# Fitting a nanobody to an oxidase family protein from Nisaea

How does a binder grip a surface where greasy side chains lie among polar groups and exposed backbone? Covering hydrocarbon is generally favorable, but a polar group that loses its water needs a new hydrogen-bonding partner. Our target, a pyridoxamine 5'-phosphate oxidase family protein from Nisaea, poses this problem at a site built from helix, strands and loops.

The target sequence: MSEKQDMDPEAIALIDRASALFSKAPENADAPFRYPVLSTVARDGSPNGRTLVLRTANPATWQATLHTDSRAEKVAELAANDAAMLVFYDQQASMQLRLKGTISQKLDKAALKAIWEKLPASTRPNYRASLSTGSAISAAGDGIAPSGALSGFENFSVLTFTTETVDILQLARSGNRRYRLDVLSGTGTWLIP

The starting nanobody (VHH): QVQLQESGGGLVQPGGSLRLSCAASGFFIYLSIMSWVRQAPGEGREWVSAITPSGGDTYYADSVKGRFTIARDNVKNTLYLLMDSLKSDDTAVYYCARARNDNFRKGDYDIWGQGTQVTVSS

All structures and binding effects described here are computed predictions rather than measurements. Residues are numbered sequentially along each chain, not by an antibody scheme. Each candidate is made from the best design so far, called the template.

## Asn103Gly

Does Asn103Gly weaken binding? No, predicted binding looks unaffected. Neither asparagine nor glycine keeps a lasting contact with the target from this CDR3 position, so there is probably little to lose. The starting design remains the template.

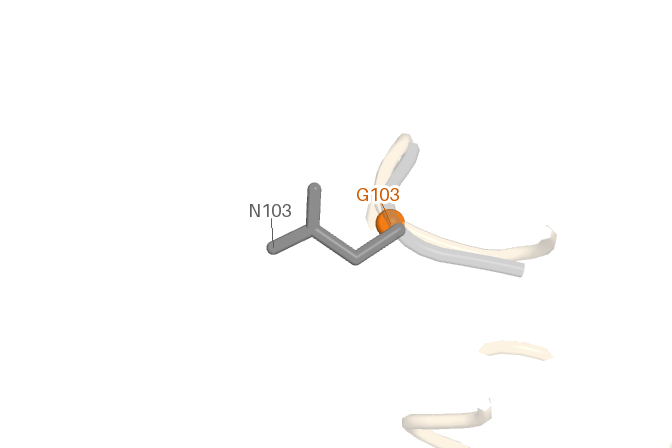
Asn103Gly, with the old side chain in gray and the new residue in orange; target residues, blue in close-ups, are too distant to appear here. In every panel, a dashed line is a polar contact in that particular model; the description keeps to bonds found in a majority of the models.

## Phe28Tyr

Would the Phe28Tyr candidate bind more weakly than the template, or more strongly? Probably neither; the predictions are roughly equal. Both rings at this CDR1 position rest against the target's Met7, and the main-chain hydrogen bond to its Gly186 survives. Tyrosine gives up packing against target Gln5, Thr187 and Gly188 at no evident net cost. The template stays.

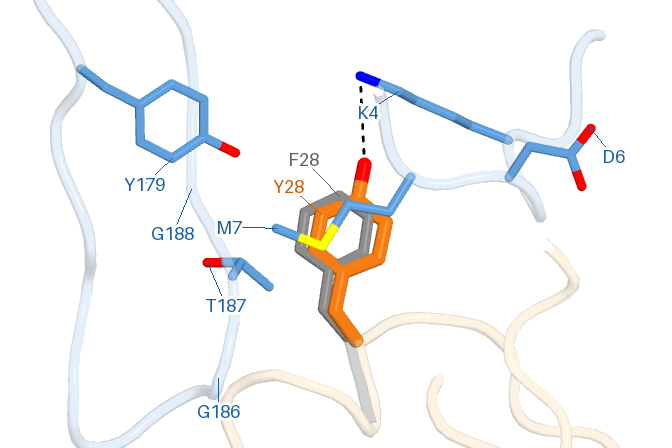
Phe28Tyr beside target residues including Met7, Gly186, Thr187 and Gly188.

## Leu31Val

Would the Leu31Val candidate outcompete the template for the target? Plausibly not; they are modelled as evenly matched. Leucine in CDR1 touches the target's Met7, Leu181, Gly186 and Thr187, and the shorter valine reaches all but Thr187. A smaller hydrophobic side chain apparently serves this greasy patch about as well, and the template keeps leucine.

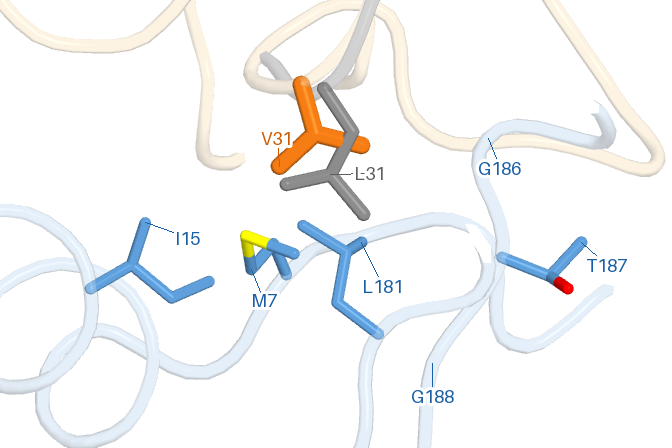
Leu31Val with target Met7, Leu181, Gly186 and Thr187.

## Phe28Tyr and Ser32Met

Does pairing Phe28Tyr with Ser32Met weaken binding? No, it is predicted to strengthen it. In CDR1, Ser32 only grazes the target's Gly186, whereas methionine settles against it. Tyr28 keeps the main-chain bond and the packing with target Gln5, Met7 and Thr187, trading Gly188 for Asp6.

Glycine leaves its backbone accessible, which may suit a flexible, nonpolar neighbor. Since Phe28Tyr alone makes no difference, methionine appears to matter, though it may need the tyrosine. Both mutations enter the template.

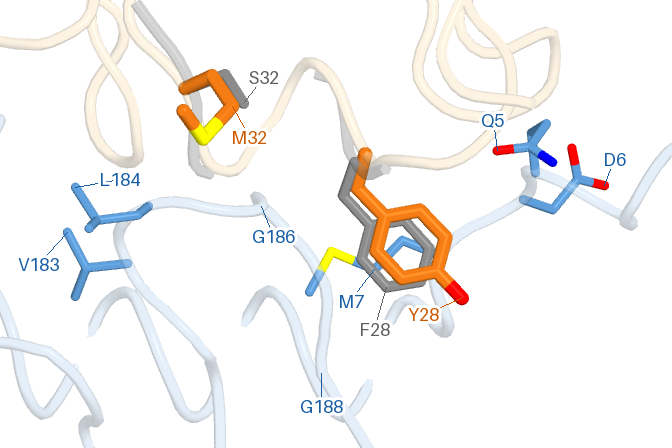
Phe28Tyr and Ser32Met with target residues including Gln5, Asp6, Met7 and Gly186.

## Thr52Glu

Would the Thr52Glu candidate bind more weakly than the template, or more strongly? More weakly, the prediction says. Either CDR2 side chain leans on the target's Ala60, and the binder's Val75 and Asn77 even gain hydrogen bonds to target backbone. The contacts therefore do not explain the decline, though a charge beside a nonpolar methyl group may be costly. Threonine stays.

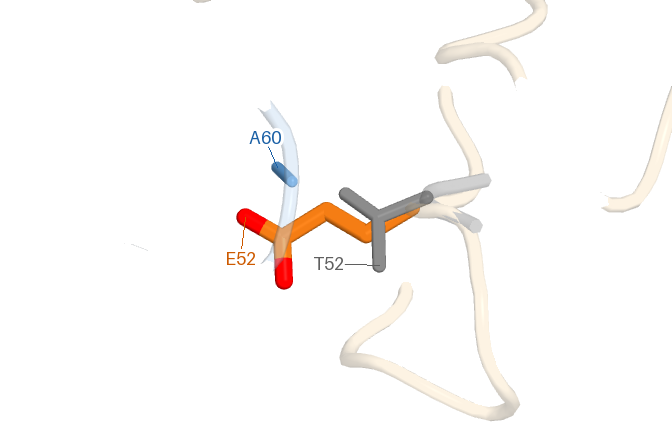
Thr52Glu next to target Ala60.

## Tyr28Ser

Would the Tyr28Ser candidate outcompete the template? No, it is expected to lose by a wide margin. Tyr28 lies across the target's Gln5, Asp6, Met7 and Thr187 while its backbone bonds to Gly186. With serine, the nanobody cannot be placed reliably, so we have no new contacts to read. A large ring plausibly helps seat CDR1, and the template retains it.

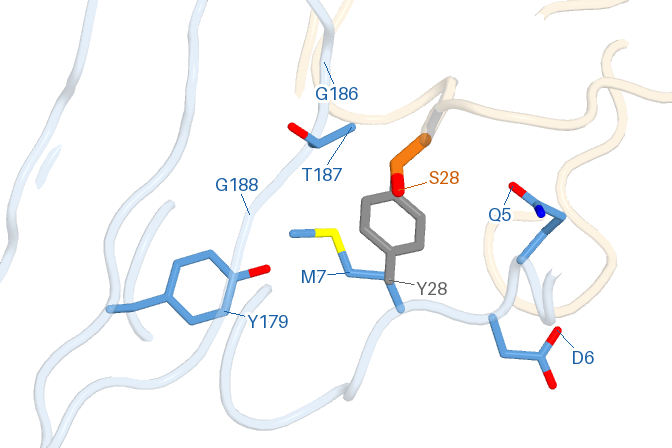
Tyr28Ser laid onto the template's pose, near target Gln5, Asp6, Met7 and Thr187.

## Ser54Leu

Does Ser54Leu weaken binding? No, computed binding is stronger. Serine in CDR2 scarcely reaches Ile15, Asp16 and Ser19 on the target's helix. Leucine nestles against target Ile15 and Trp62, and covering these hydrophobic side chains is a likely source of the gain.

The surroundings adjust too. The binder's Tyr28, Tyr30 and Val75 gain hydrogen bonds to target Gln5, Ile12 and Met7, respectively, while its Ile33 and Thr52 let go of target Ala60. Leu54 joins the template.

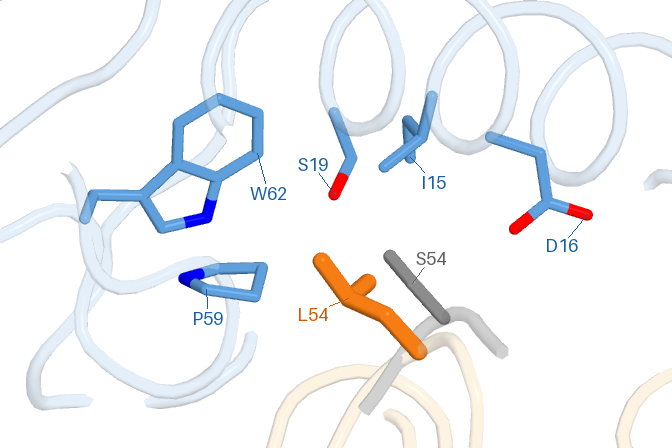
Ser54Leu among target Ile15, Asp16, Ser19, Pro59 and Trp62.

## Phe27Ser

Would the Phe27Ser candidate hold the target more weakly than the template, or more strongly? Much more weakly, by prediction. The CDR1 phenylalanine covers the target's Gly186. Serine instead hydrogen-bonds to the backbone of target Ser185 and Gly186, and the binder's Met32 also slips off Gly186. Such bonds may merely replace bonds to water, a poor return for lost packing. Phe27 stays.

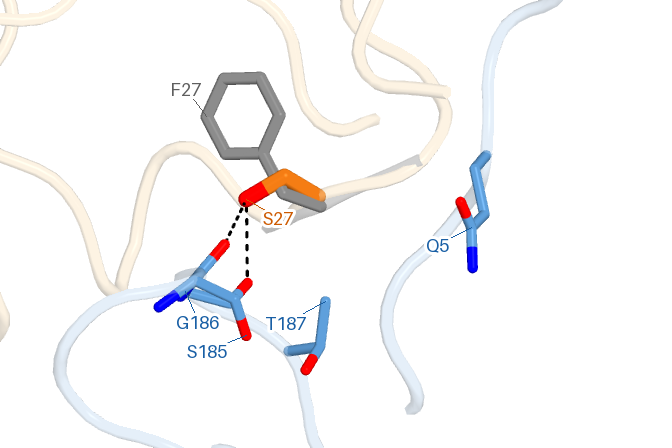
Phe27Ser with target Gln5, Ser185, Gly186 and Thr187.

## Tyr30His

Would the Tyr30His candidate beat the template to the target? No, it is predicted to lose heavily. Tyr30 in CDR1 presses against the target's Met7, Ile12 and Ile15, and hydrogen-bonds to Asp16 and the backbone of Ile12. Histidine keeps the Asp16 bond but loses Ile15 and the backbone bond, while the binder's Val75 leaves target Pro9. The smaller, more polar ring seems a poor match for this largely greasy helix face, and tyrosine remains.

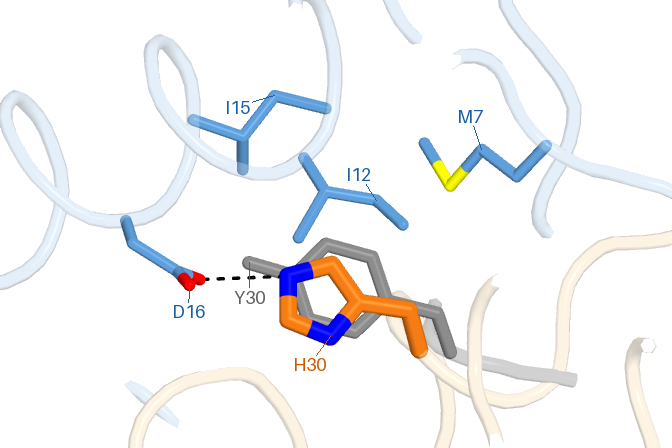
Tyr30His facing target Met7, Ile12, Ile15 and Asp16.

## Met32Arg and Leu54Arg

Do Met32Arg and Leu54Arg together weaken binding? Yes, the modelled loss is large. Arg32 preserves methionine's packing with target Leu184 and Gly186 and adds a hydrogen bond to the Leu184 backbone. Arg54 still meets target Ile15 but exchanges Trp62 for Pro59 and Ser19, bonding to the latter. Bringing charges against nonpolar surface may outweigh the new bonds, but we cannot divide the blame between the mutations. Neither is kept.

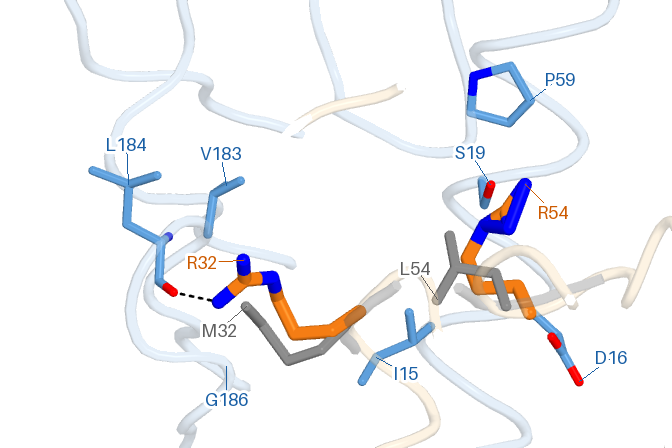
Met32Arg and Leu54Arg with target residues including Ile15, Ser19, Pro59, Leu184 and Gly186.

## Tyr28Phe

Would the Tyr28Phe candidate bind more weakly than the template, or more strongly? Far more weakly, according to the model. Phenylalanine preserves the packing with target Gln5, Met7 and Thr187 and the main-chain bond to Gly186. However, the hydrogen bond from position 28 to Gln5 disappears, as does the one from the binder's Asn77 to that residue's backbone.

The same rings look interchangeable in the starting design, where tyrosine makes no such bond. The hydroxyl's value therefore seems to depend on the surrounding interface. Tyr28 stays.

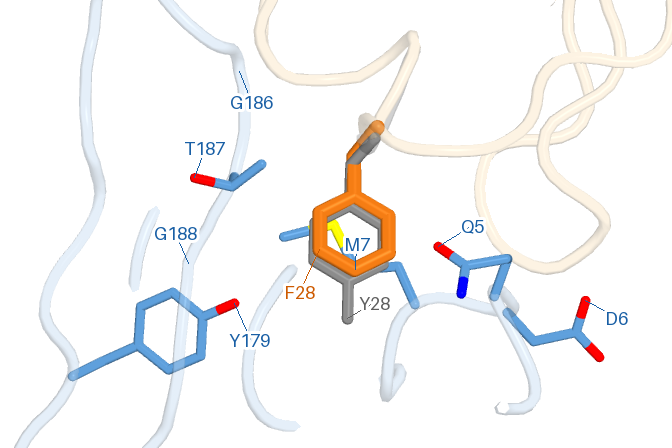
Tyr28Phe near target Gln5, Met7, Gly186 and Thr187.

## Leu31Tyr

Would the Leu31Tyr candidate outcompete the template? No, the prediction puts it far behind. Leucine fits among the target's Met7, Leu181, Gly186 and Thr187, whereas tyrosine yields no trustworthy arrangement of the complex. Given the earlier tolerance of valine, this spot probably accepts compact aliphatic groups but not a bulky ring with a polar tip. Leucine is retained.

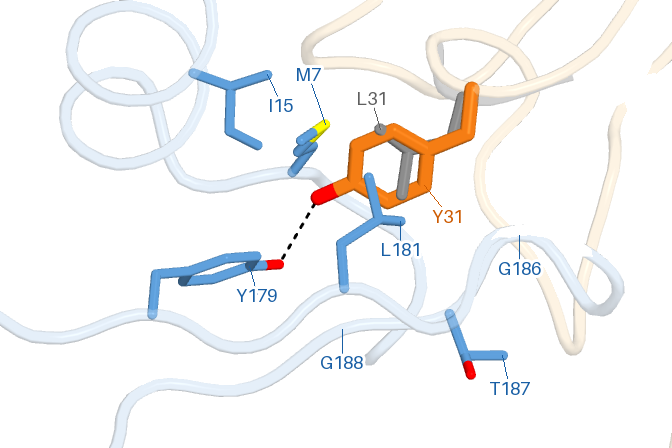
Leu31Tyr with target residues including Met7, Leu181, Gly186 and Thr187.

## Ile33Phe

Does Ile33Phe weaken binding? No, it strengthens predicted binding. In the template, this CDR1 isoleucine has no persistent contact with the target. Phenylalanine reaches the target's loop residues Ala60 and Thr61, whose methyl groups plausibly give the longer side chain something nonpolar to cover. Phe33 is carried forward.

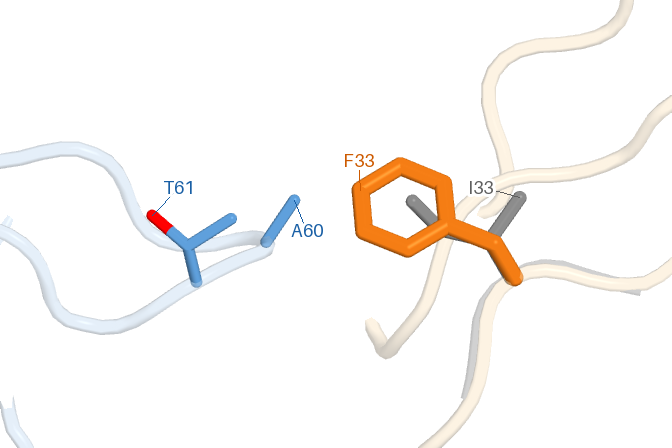
Ile33Phe alongside target Ala60 and Thr61.

## Pro53Val

Would the Pro53Val candidate bind more weakly than the template, or more strongly? It is expected to bind much more weakly. Both residues touch the target's Ala60, yet with valine the binder's Leu54 loses target Ile15 and its Asn77 loses packing with target Gln5. Proline restricts the backbone, so it may hold CDR2 in a shape that positions its neighbor. The template keeps proline.

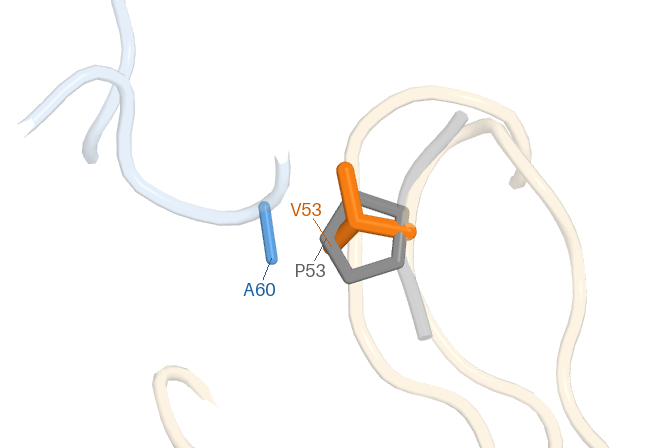
Pro53Val beside target Ala60.

## Arg98Leu

Would the Arg98Leu candidate win the target from the template? No, it is predicted to lose. Arg98 in CDR3 hydrogen-bonds to the backbone of the target's Ser185. Leucine's side chain cannot do so and finds no stable contact in exchange, which probably accounts for the decline. Arginine remains.

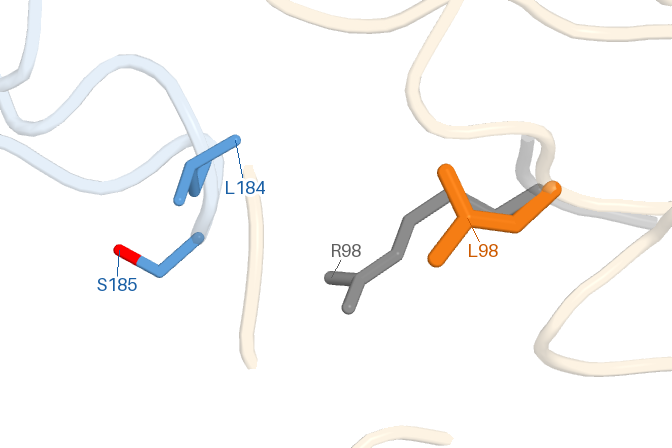
Arg98Leu with target Leu184 and Ser185.

## Tyr30His and Leu31Gln

Does combining Tyr30His with Leu31Gln weaken binding? Yes, severely, in the prediction. The template's Tyr30 grips the target's helix, and its Leu31 meets target Met7, Leu181 and Gly186. With both made more polar, no dependable binding geometry emerges. Histidine alone is damaging in an earlier template, so glutamine's share is unknown. Neither mutation is adopted.

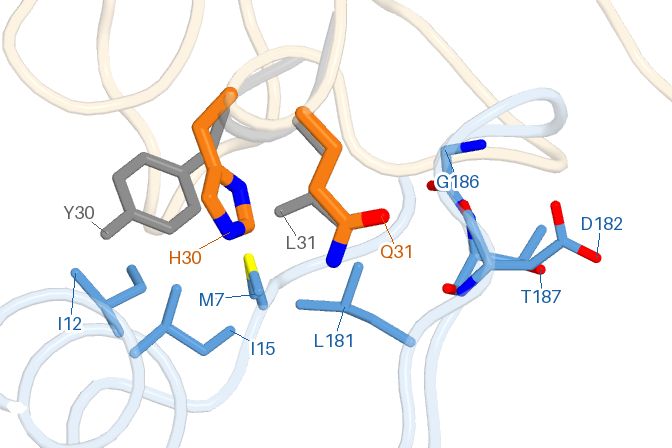
Tyr30His and Leu31Gln laid onto the template's pose, near target Met7, Ile12, Ile15 and Leu181.

## What this target asks of a binder

The best design carries Phe28Tyr, Ser32Met, Ile33Phe and Ser54Leu. It is predicted to bind far better than the starting nanobody, and its interface is modelled with confidence.

Its sequence: QVQLQESGGGLVQPGGSLRLSCAASGFYIYLMFMSWVRQAPGEGREWVSAITPLGGDTYYADSVKGRFTIARDNVKNTLYLLMDSLKSDDTAVYYCARARNDNFRKGDYDIWGQGTQVTVSS

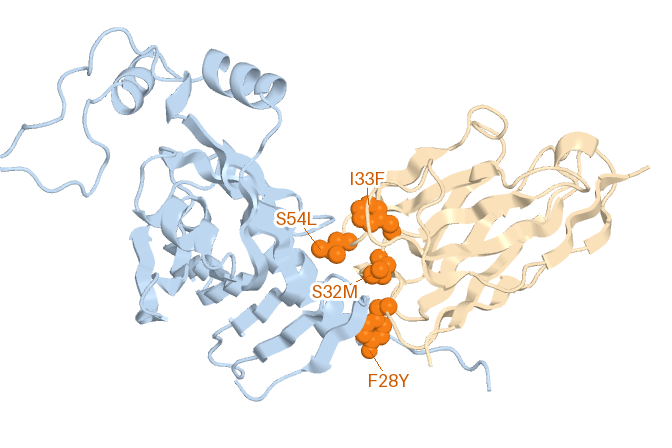
The final complex, with the target pale blue, the binder pale orange and the side chains that differ from the start as orange spheres.

The predictions favor an interface carried mainly by CDR1. They prefer Phe27 over the target's Gly186, Tyr28 against its Gln5 and Met7, and Tyr30 combining packing and hydrogen bonds along its helix. Binder position 31 suits a compact aliphatic residue, Met32 covers target Leu184 and Gly186, and Phe33 extends the contact to target Ala60 and Thr61. Beyond CDR1, they favor a rigid Pro53, a hydrophobic Leu54 against target Ile15 and Trp62, and Arg98 bonded to the backbone of target Ser185.

They disfavor serine in place of the rings at 27 and 28, histidine at 30, tyrosine at 31, glutamate at 52, valine at 53, leucine at 98 and paired arginines at 32 and 54. Once Met32 and Leu54 are present, they also disfavor removing the Tyr28 hydroxyl. Overall, they favor well-fitted nonpolar packing supported by hydrogen bonds, and they do not reward new bonds that come at the expense of that packing.